# Shaping a minibinder against a TonB-like protein

The target is a TonB-like protein from Flavobacterium, possibly a single domain of it: MKLISRINFKTIVFLALLCLSAKGFAQETENSAIEKQEASKLADVEIKPEFPGGMNGFYKFVGKTFNMPIEASKNKVQGKVYLQFIIEKDGSVNEVIILKDMGYGLGDEAARVLKLSPKWTPASINGKRVRVMYSLPIMIST

The starting binder has 64 residues: QIIIKAYAFILDDDDEDNKEKKKKEFKEFMEKLVEMMKEDGFSDEEIKEFEEKMEKRMKKLLKV

Predicted complex (target, then binder):
């Protein structure tokens, strides 16, 4: 026989809600102090790298630049090509490699497209530019 | 049709920081990638090969 009781869990939740009501007058002062401390701790927000024009710009660039290999179209290929590349501190795309290919020329074509990328907006943490490694699965469906 | 998802890991080679922190962050990043690969139906063998490739690349990129 297990001594696990539903009343214990419901009672704990119910008492917590009642305590919130009773602490209203004290909570105003304490919450204000906590909010100020949390705001100062969270002042630095990570900025992700961004393609010119954001995600829409990236999709337009890929759509314009990517040439679907005839062997992939002919064989109605479905799957993912896994690419990896680095966004440098100056925004340039570097060290493009194919982590996993599905053949039919798809990996080489995806890598070619990424090598033609314009510079991105570099990533920043605490106002300092950083290098970011992207792993990019590209889903292909013909 | 081309659908793109991106998984990012931040490299910060110019500011010498705690190497153990970076190793922990890399482990968490790899766990997310491995989870995605499992959902995509990759075999345990394929995932192992990917993990080994990523560890080699990360040692090169972090130079530690």
């Amino acid at each position: 026989m297990k001594l696990i009781s539903r009343i214990n869990f419901k009672t704990i939740v119910f008492l917590a809600l009642l305590c919130l009501s009773a602490k209203g007058f004290a909570q105003e002062t304490e919450n204000s102090a906590i909010e100020k401390q949390e705001a100062s701790k969270l002042a630095d927000v990570e900025i992700k790298p961004e393609f010119p024009g954001g995600m829409n710009g990236f999709y337009k660039f890929v759509g314009k630049t990517f040439n679907m290999p005839i062997e992939a179209s002919k064989n109605k290929v479905q799957g993912k090509v896994y690419l990896q590349f680095i966004i440098e501190k100056d925004g340039s795309v570097n060290e493009v490699i194919i982590l996993k290919d599905m053949g039919y020329g798809l990996g080489d074509e995806a890598a070619r497209v990424l090598k033609l990328s314009p510079k991105w907006t570099p990533a920043s943490i605490n106002g300092k530019r950083v290098r970011v490694m992207y792993s990019l699965p590209i889903m292909i469906s013909t | 049709q081309i659908i793109i998802k991106a998984y990012a890991f931040i490299l910060d080679d110019d500011d010498e920081d705690n190497k153990e922190k970076k190793k922990k962050e890399f482990k968490e990043f790899m766990e997310k990638l491995v989870e995605m690969m499992k959902e995509d139906g990759f075999s345990d063998e394929e995932i192992k090969e990917f993990e080994e490739k990523m560890e080699k690349r990360m040692k090169k990129l972090l130079k530690v």

The site centres on a target strand running through M133, Y134 and S135. The binder's first strand lies alongside it, joined by backbone hydrogen bonds, and leads into a loop near target V130 and R131. The binder's two helices cover the neighbouring sheet, where greasy target residues such as I86, I97 and L99 sit among the charges of K80, E95 and K100.

All structures and outcomes here are predicted by computer, and none has been checked in an experiment. Each design is made from the best design so far and compared with it. Substitutions always refer to the binder.

## 1. I3→S + K5→Q

Q: On the binder's strand, I3 has no regular partner and K5 only grazes target S135, L136 and P137. What happens when both become polar and uncharged?

A: The modelled interface is about as good as before, so the starting design stays. The binder settles differently, with S3 brushing target C19 and M139, and Q5 brushing L20, S135 and P137. Light contacts replace little or none, which may explain the tie.

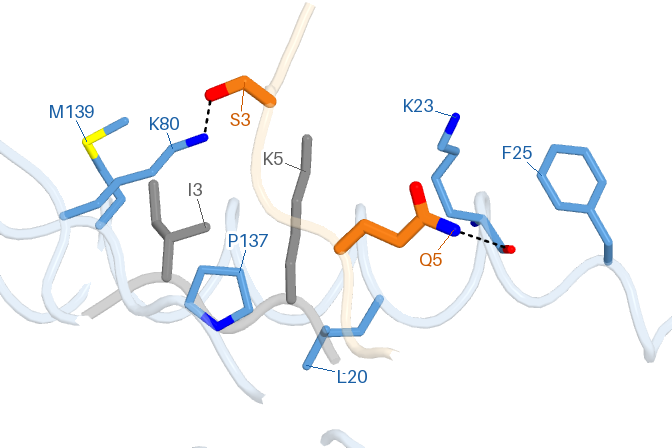
I3→S and K5→Q near target K80, P137 and M139, with the old binder overlaid on the new pose; old side chains are gray, new ones orange and target residues blue. In every panel, a dashed line is a polar contact in that particular model; the text follows the consensus of the predictions, so the two can differ.

## 2. D14→P + F42→V

Q: Both positions lie in binder loops. D14 makes no lasting contact, while F42 rests against target Y82 and K100. How do a rigid proline and a smaller hydrophobic side chain fare?

A: The modelled interface improves, and both substitutions are kept. P14 meets target I125, while V42 retains K100 but leaves Y82. Binder D12 gains a salt bridge and a hydrogen bond with target R131, although binder K5 now sits near the like charge of target K80. Proline may steady the loop while offering a nonpolar surface, but the pair shares the credit.

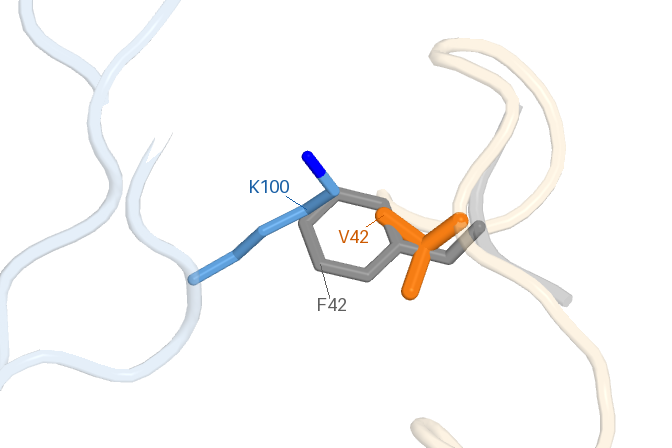
F42→V beside target K100, with the old binder overlaid on the new pose.

## 3. Y7→F

Q: Binder Y7 pairs with target S135 through the backbone. Does its hydroxyl matter?

A: The score hardly moves, and design 2 remains the best so far. F7 preserves the backbone bond and leans on target P137. The hydroxyl seems dispensable, as one might expect when the main chain does the bonding.

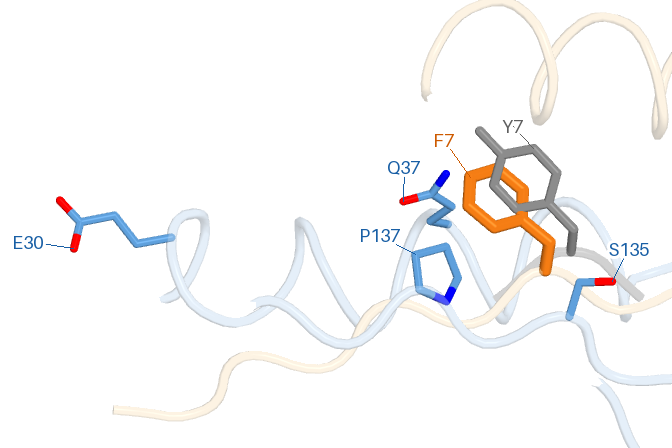
Y7→F with target S135 and P137.

## 4. D15→E

Q: D15, in the loop after the binder's strand, has no consistent contact with the target. What does a longer acid do?

A: The modelled interface is essentially unchanged, and D15 stays. Glutamate finds no stable partner either, so the extra reach apparently adds nothing.

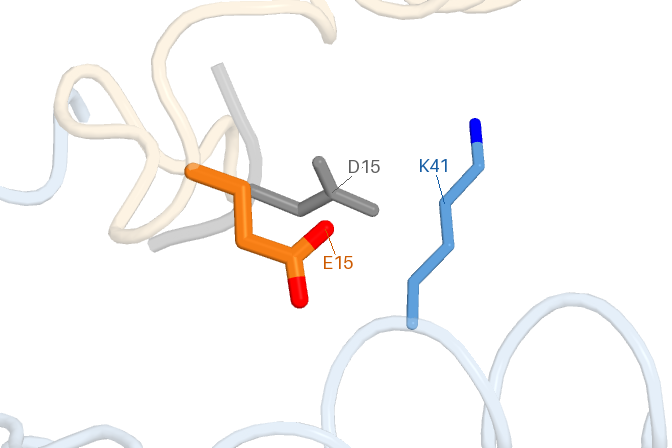
D15→E, shown with target K41.

## 5. Y7→R + D40→Y

Q: Binder Y7 bonds to the backbone of target S135. D40, on the first helix, lies against target K80, forms a salt bridge with it and hydrogen-bonds to Y82. What follows from adding a positive charge at one position and removing a negative charge at the other?

A: This design is inferior by the score and is dropped. The model cannot place the binder reliably, so there are no new contacts to interpret. Tyrosine cannot replace the salt bridge, which is a plausible cause, but R7 could also be responsible.

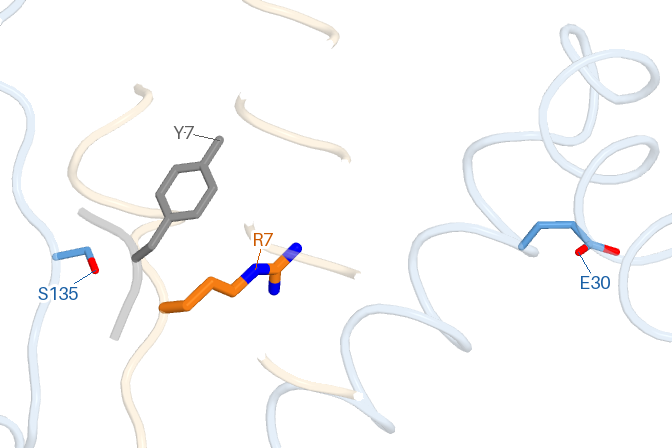
Y7→R with target E30 and S135.

## 6. K21→Y + R57→K

Q: K21, on the binder's first helix, has no regular target partner. R57, on the second, hydrogen-bonds to target Q84 and the E95 backbone, forms a salt bridge with E95 and lies against I97. Can lysine stand in for it, alongside a tyrosine at 21?

A: The modelled interface deteriorates, and neither substitution is kept. The binder's position is again uncertain. Arginine's broad guanidinium group can bond in several directions at once, which lysine may fail to reproduce despite its matching charge. An effect of Y21 cannot be excluded.

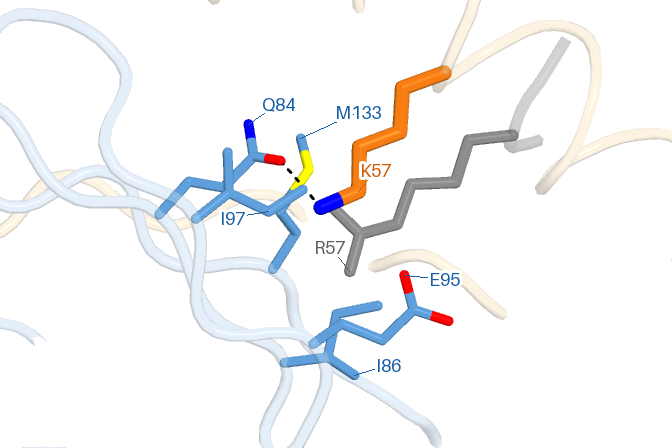
R57→K among target Q84, E95 and I97.

## 7. I10→P

Q: At the end of the binder's strand, I10 nestles against target L42, I125 and V130. What does proline do here?

A: The result is a tie by the score, so design 2 stands. P10 only skims target I125, R131 and V132. The binder repositions, bringing its I2 against target V62 and its L11 against V132, and its I4 backbone bonds to target Y59. These gains may offset the looser local fit.

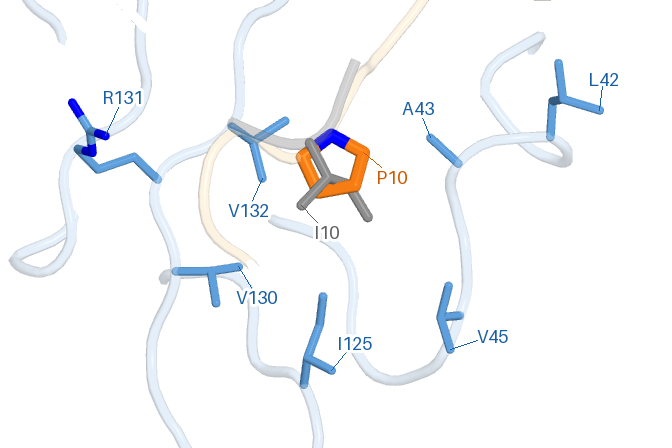
I10→P near target L42, I125, V130 and V132.

## 8. F50→M + E51→R

Q: On the binder's second helix, F50 presses against target L99 and E51 has no lasting contact. How does a flexible methionine fare together with a charge reversal?

A: The pair is superior by the score and is carried forward. M50 still meets L99, and R51 has no settled partner. The binder moves: its F26 reaches target M133 and its M37 reaches K100, while its F9 loses side-chain contact with M133 and its M54 leaves Q84. Methionine may let the helices seat differently, but the contacts do not reveal which substitution helps.

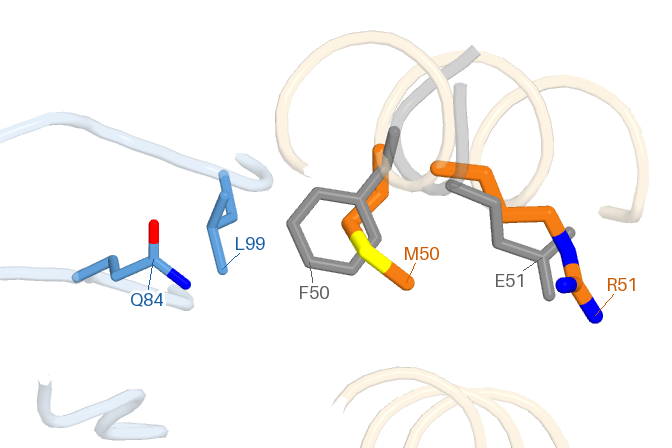
F50→M and E51→R with target Q84 and L99.

## 9. Y7→F

Q: With the helices reseated, binder Y7 still pairs with the backbone of target S135. Does phenylalanine behave differently in this setting?

A: The modelled interface holds level, and design 8 remains the best so far. The binder adjusts its position, but F7 keeps the backbone bond. Once more the hydroxyl appears to matter little.

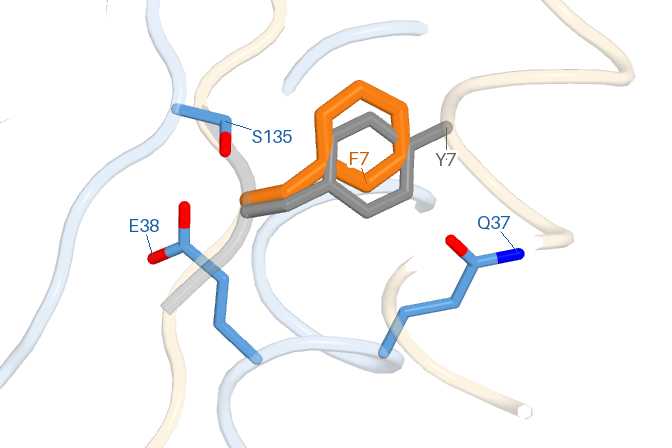
Y7→F with target Q37, E38 and S135.

## 10. F26→L + D40→Y

Q: On the binder's first helix, F26 touches target M133, and D40 holds its salt bridge to K80 and hydrogen bond to Y82. What if the first shrinks and the second becomes aromatic?

A: The modelled interface deteriorates sharply, and the pair is rejected. L26 has no dependable contact, and Y40 lies against K80 without either polar interaction. In the altered pose binder M58 reaches target M133, apparently without making up the loss. Both designs containing Y40 do worse, which suggests that the acid matters, although neither changes it alone.

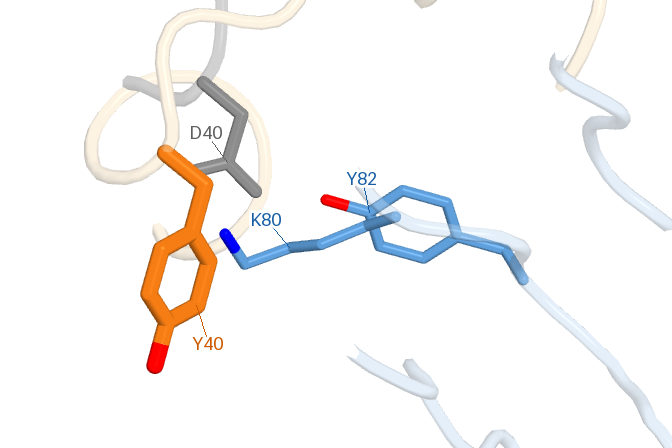
D40→Y beside target K80 and Y82.

## 11. L61→H

Q: Near the end of the binder's second helix, L61 rests on target I86. How does a polar ring fare in place of leucine?

A: The modelled interface improves, and H61 is kept. Histidine maintains the I86 contact and adds hydrogen bonds to target E95 and R131, while binder M36 gains contact with target Y82. Here a single substitution earns the credit. The likely reason is that I86 has charged neighbours, and histidine can both cover the greasy spot and bond to its rim.

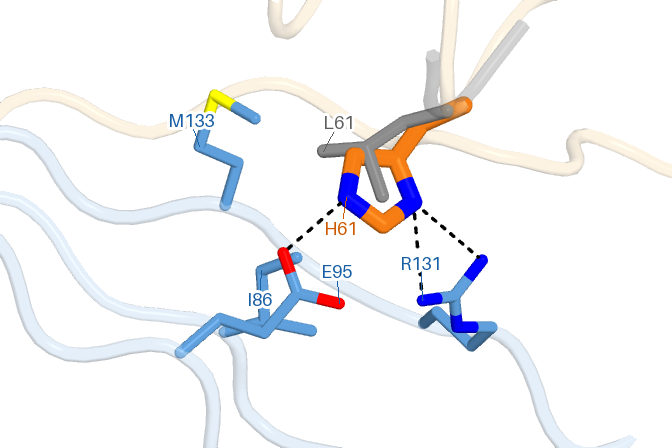
L61→H among target I86, E95, R131 and M133.

## 12. I3→L + A8→V

Q: On the binder's strand, I3 now pairs with the backbone of target M139, and A8 touches target L42 and Y134. What do an isomer at 3 and more bulk at 8 achieve?

A: By the score there is little difference, so design 11 stays. V8 contacts target V132 and Y134, and the rearranged binder gains a salt bridge from its E25 to target K41. However, L3 loses the M139 pairing, binder Q1 separates from target S141, and binder I4 leaves I138. Gains and losses may roughly cancel.

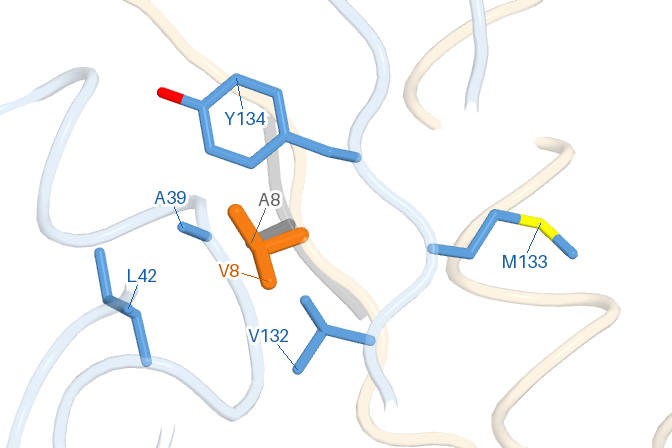
A8→V with target L42, V132 and Y134.

## 13. I3→P

Q: Binder I3 bonds to target M139 through the backbone. What happens with proline, which has no amide hydrogen to donate?

A: The design scores about the same and is not adopted. P3 merely grazes target Y59. The M139 bond disappears, along with binder Q1's bond to target S141 and the contacts of binder I4 with I138 and Y7 with P137. Binder V42 picks up target Y82. The contacts do not readily explain the tie, though pairing at this tip may contribute little.

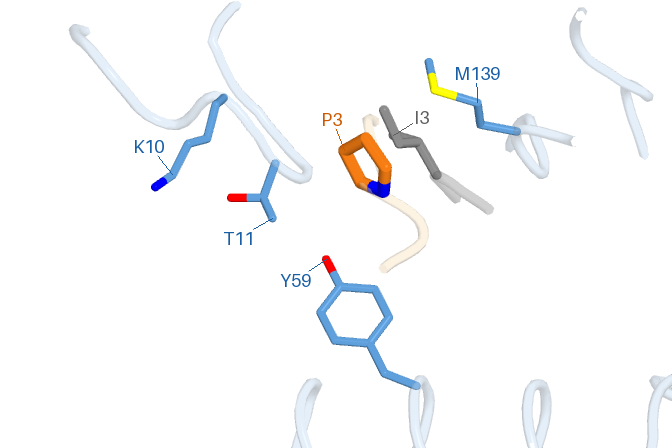
I3→P with target Y59 and M139.

## 14. I3→K + A6→I

Q: Along the binder's strand, I3 pairs with target M139 and the small A6 touches target Y134. What comes of a long, charged side chain at 3 and a larger hydrophobic one at 6?

A: This design is superior by the score, and both substitutions go forward. With the binder repositioned, K3 keeps the backbone bond and also lies against M139, probably using its hydrocarbon stem. I6 reaches target L136 as well as Y134, plausibly filling space that alanine leaves empty. Their separate contributions are unknown.

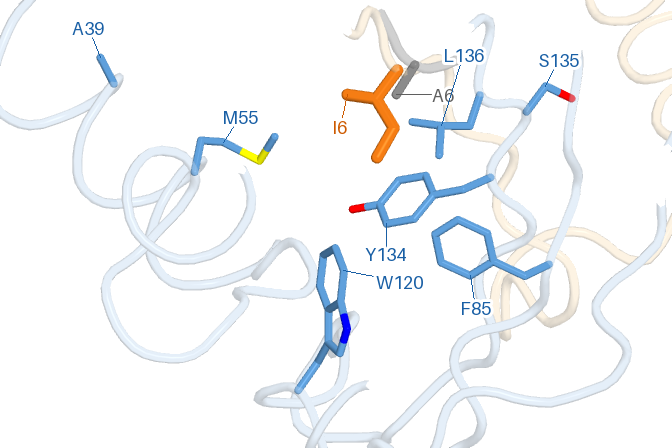
A6→I among target M55, F85, Y134 and L136.

## 15. F29→Y

Q: F29, on the binder's first helix, sits against target M133. What does adding a hydroxyl do?

A: The modelled interface improves, and Y29 is retained. In place of the M133 contact, it hydrogen-bonds to both the side chain and the backbone of target S135. Binder E25 gains a salt bridge to target K10, while binder L33 leaves target Y82. Unlike the hydroxyl at position 7, this one finds polar partners, which probably explains its value.

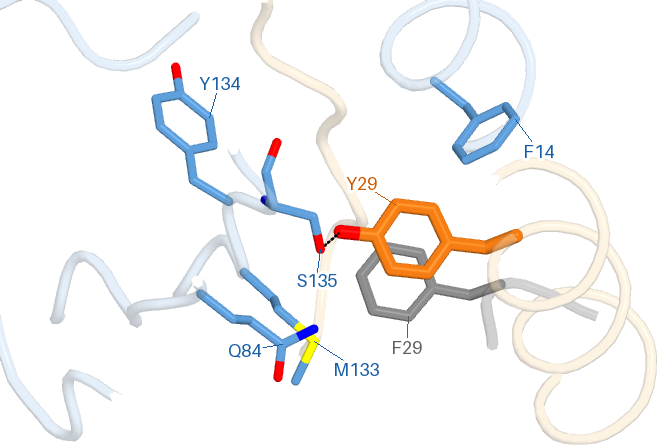
F29→Y with target Q84, M133, Y134 and S135.

## 16. L11→K

Q: Just past the binder's strand, L11 fits against target I86, R131 and M133 and pairs with the R131 backbone. Can lysine take its place?

A: The design is far inferior by the score, so L11 stays. K11 touches target I125 instead, and the binder is displaced. Its Y7 and F9 lose their backbone bonds to target S135 and M133, and its A8 leaves Y134. A charge probably sits poorly in this largely nonpolar niche beside a positive arginine, and moving it out seems to disrupt the strand pairing.

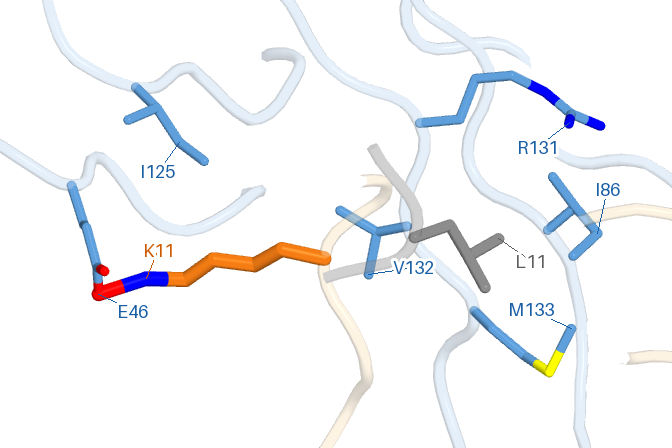
L11→K near target I86, I125, R131 and M133.

## What the predictions favor

The best overall is design 15, which is far superior to the start by the score and has a confidently modelled interface. It carries I3→K + A6→I + D14→P + F29→Y + F42→V + F50→M + E51→R + L61→H.

Its sequence is: QIKIKIYAFILDDPDEDNKEKKKKEFKEYMEKLVEMMKEDGVSDEEIKEMREKMEKRMKKHLKV

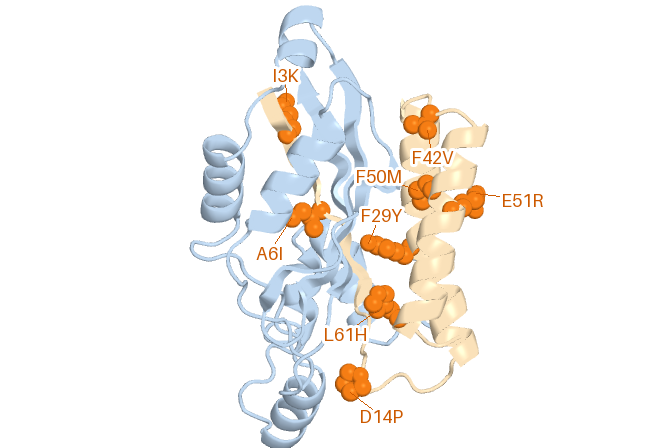
The whole final complex, with the target pale blue, the binder pale orange and side chains that differ from the start as orange spheres.

The predictions favor a binder strand paired along the target's edge, especially binder positions 7, 9 and 11 with target S135, M133 and R131. Hydrophobic binder I4 and I6 cover target F58 and its neighbours, and position 11 appears to need a nonpolar side chain such as leucine. Position 3 is more forgiving, position 7 accepts either tyrosine or phenylalanine, and position 10 tolerates proline.

On the helices, the clearest predicted gains come from rings that can hydrogen-bond: binder Y29 to target S135, and binder H61 to target E95 and R131. Paired substitutions give less certain support for binder P14 against target I125, M50 against L99, an aromatic at 26 against M133, an acid at 40 facing K80 and Y82, and arginine at 57 facing Q84 and E95.

Above all, the predictions argue against lysine at binder position 11. They also caution against replacing the polar networks of binder D40 and R57, even when the replacement keeps the same charge.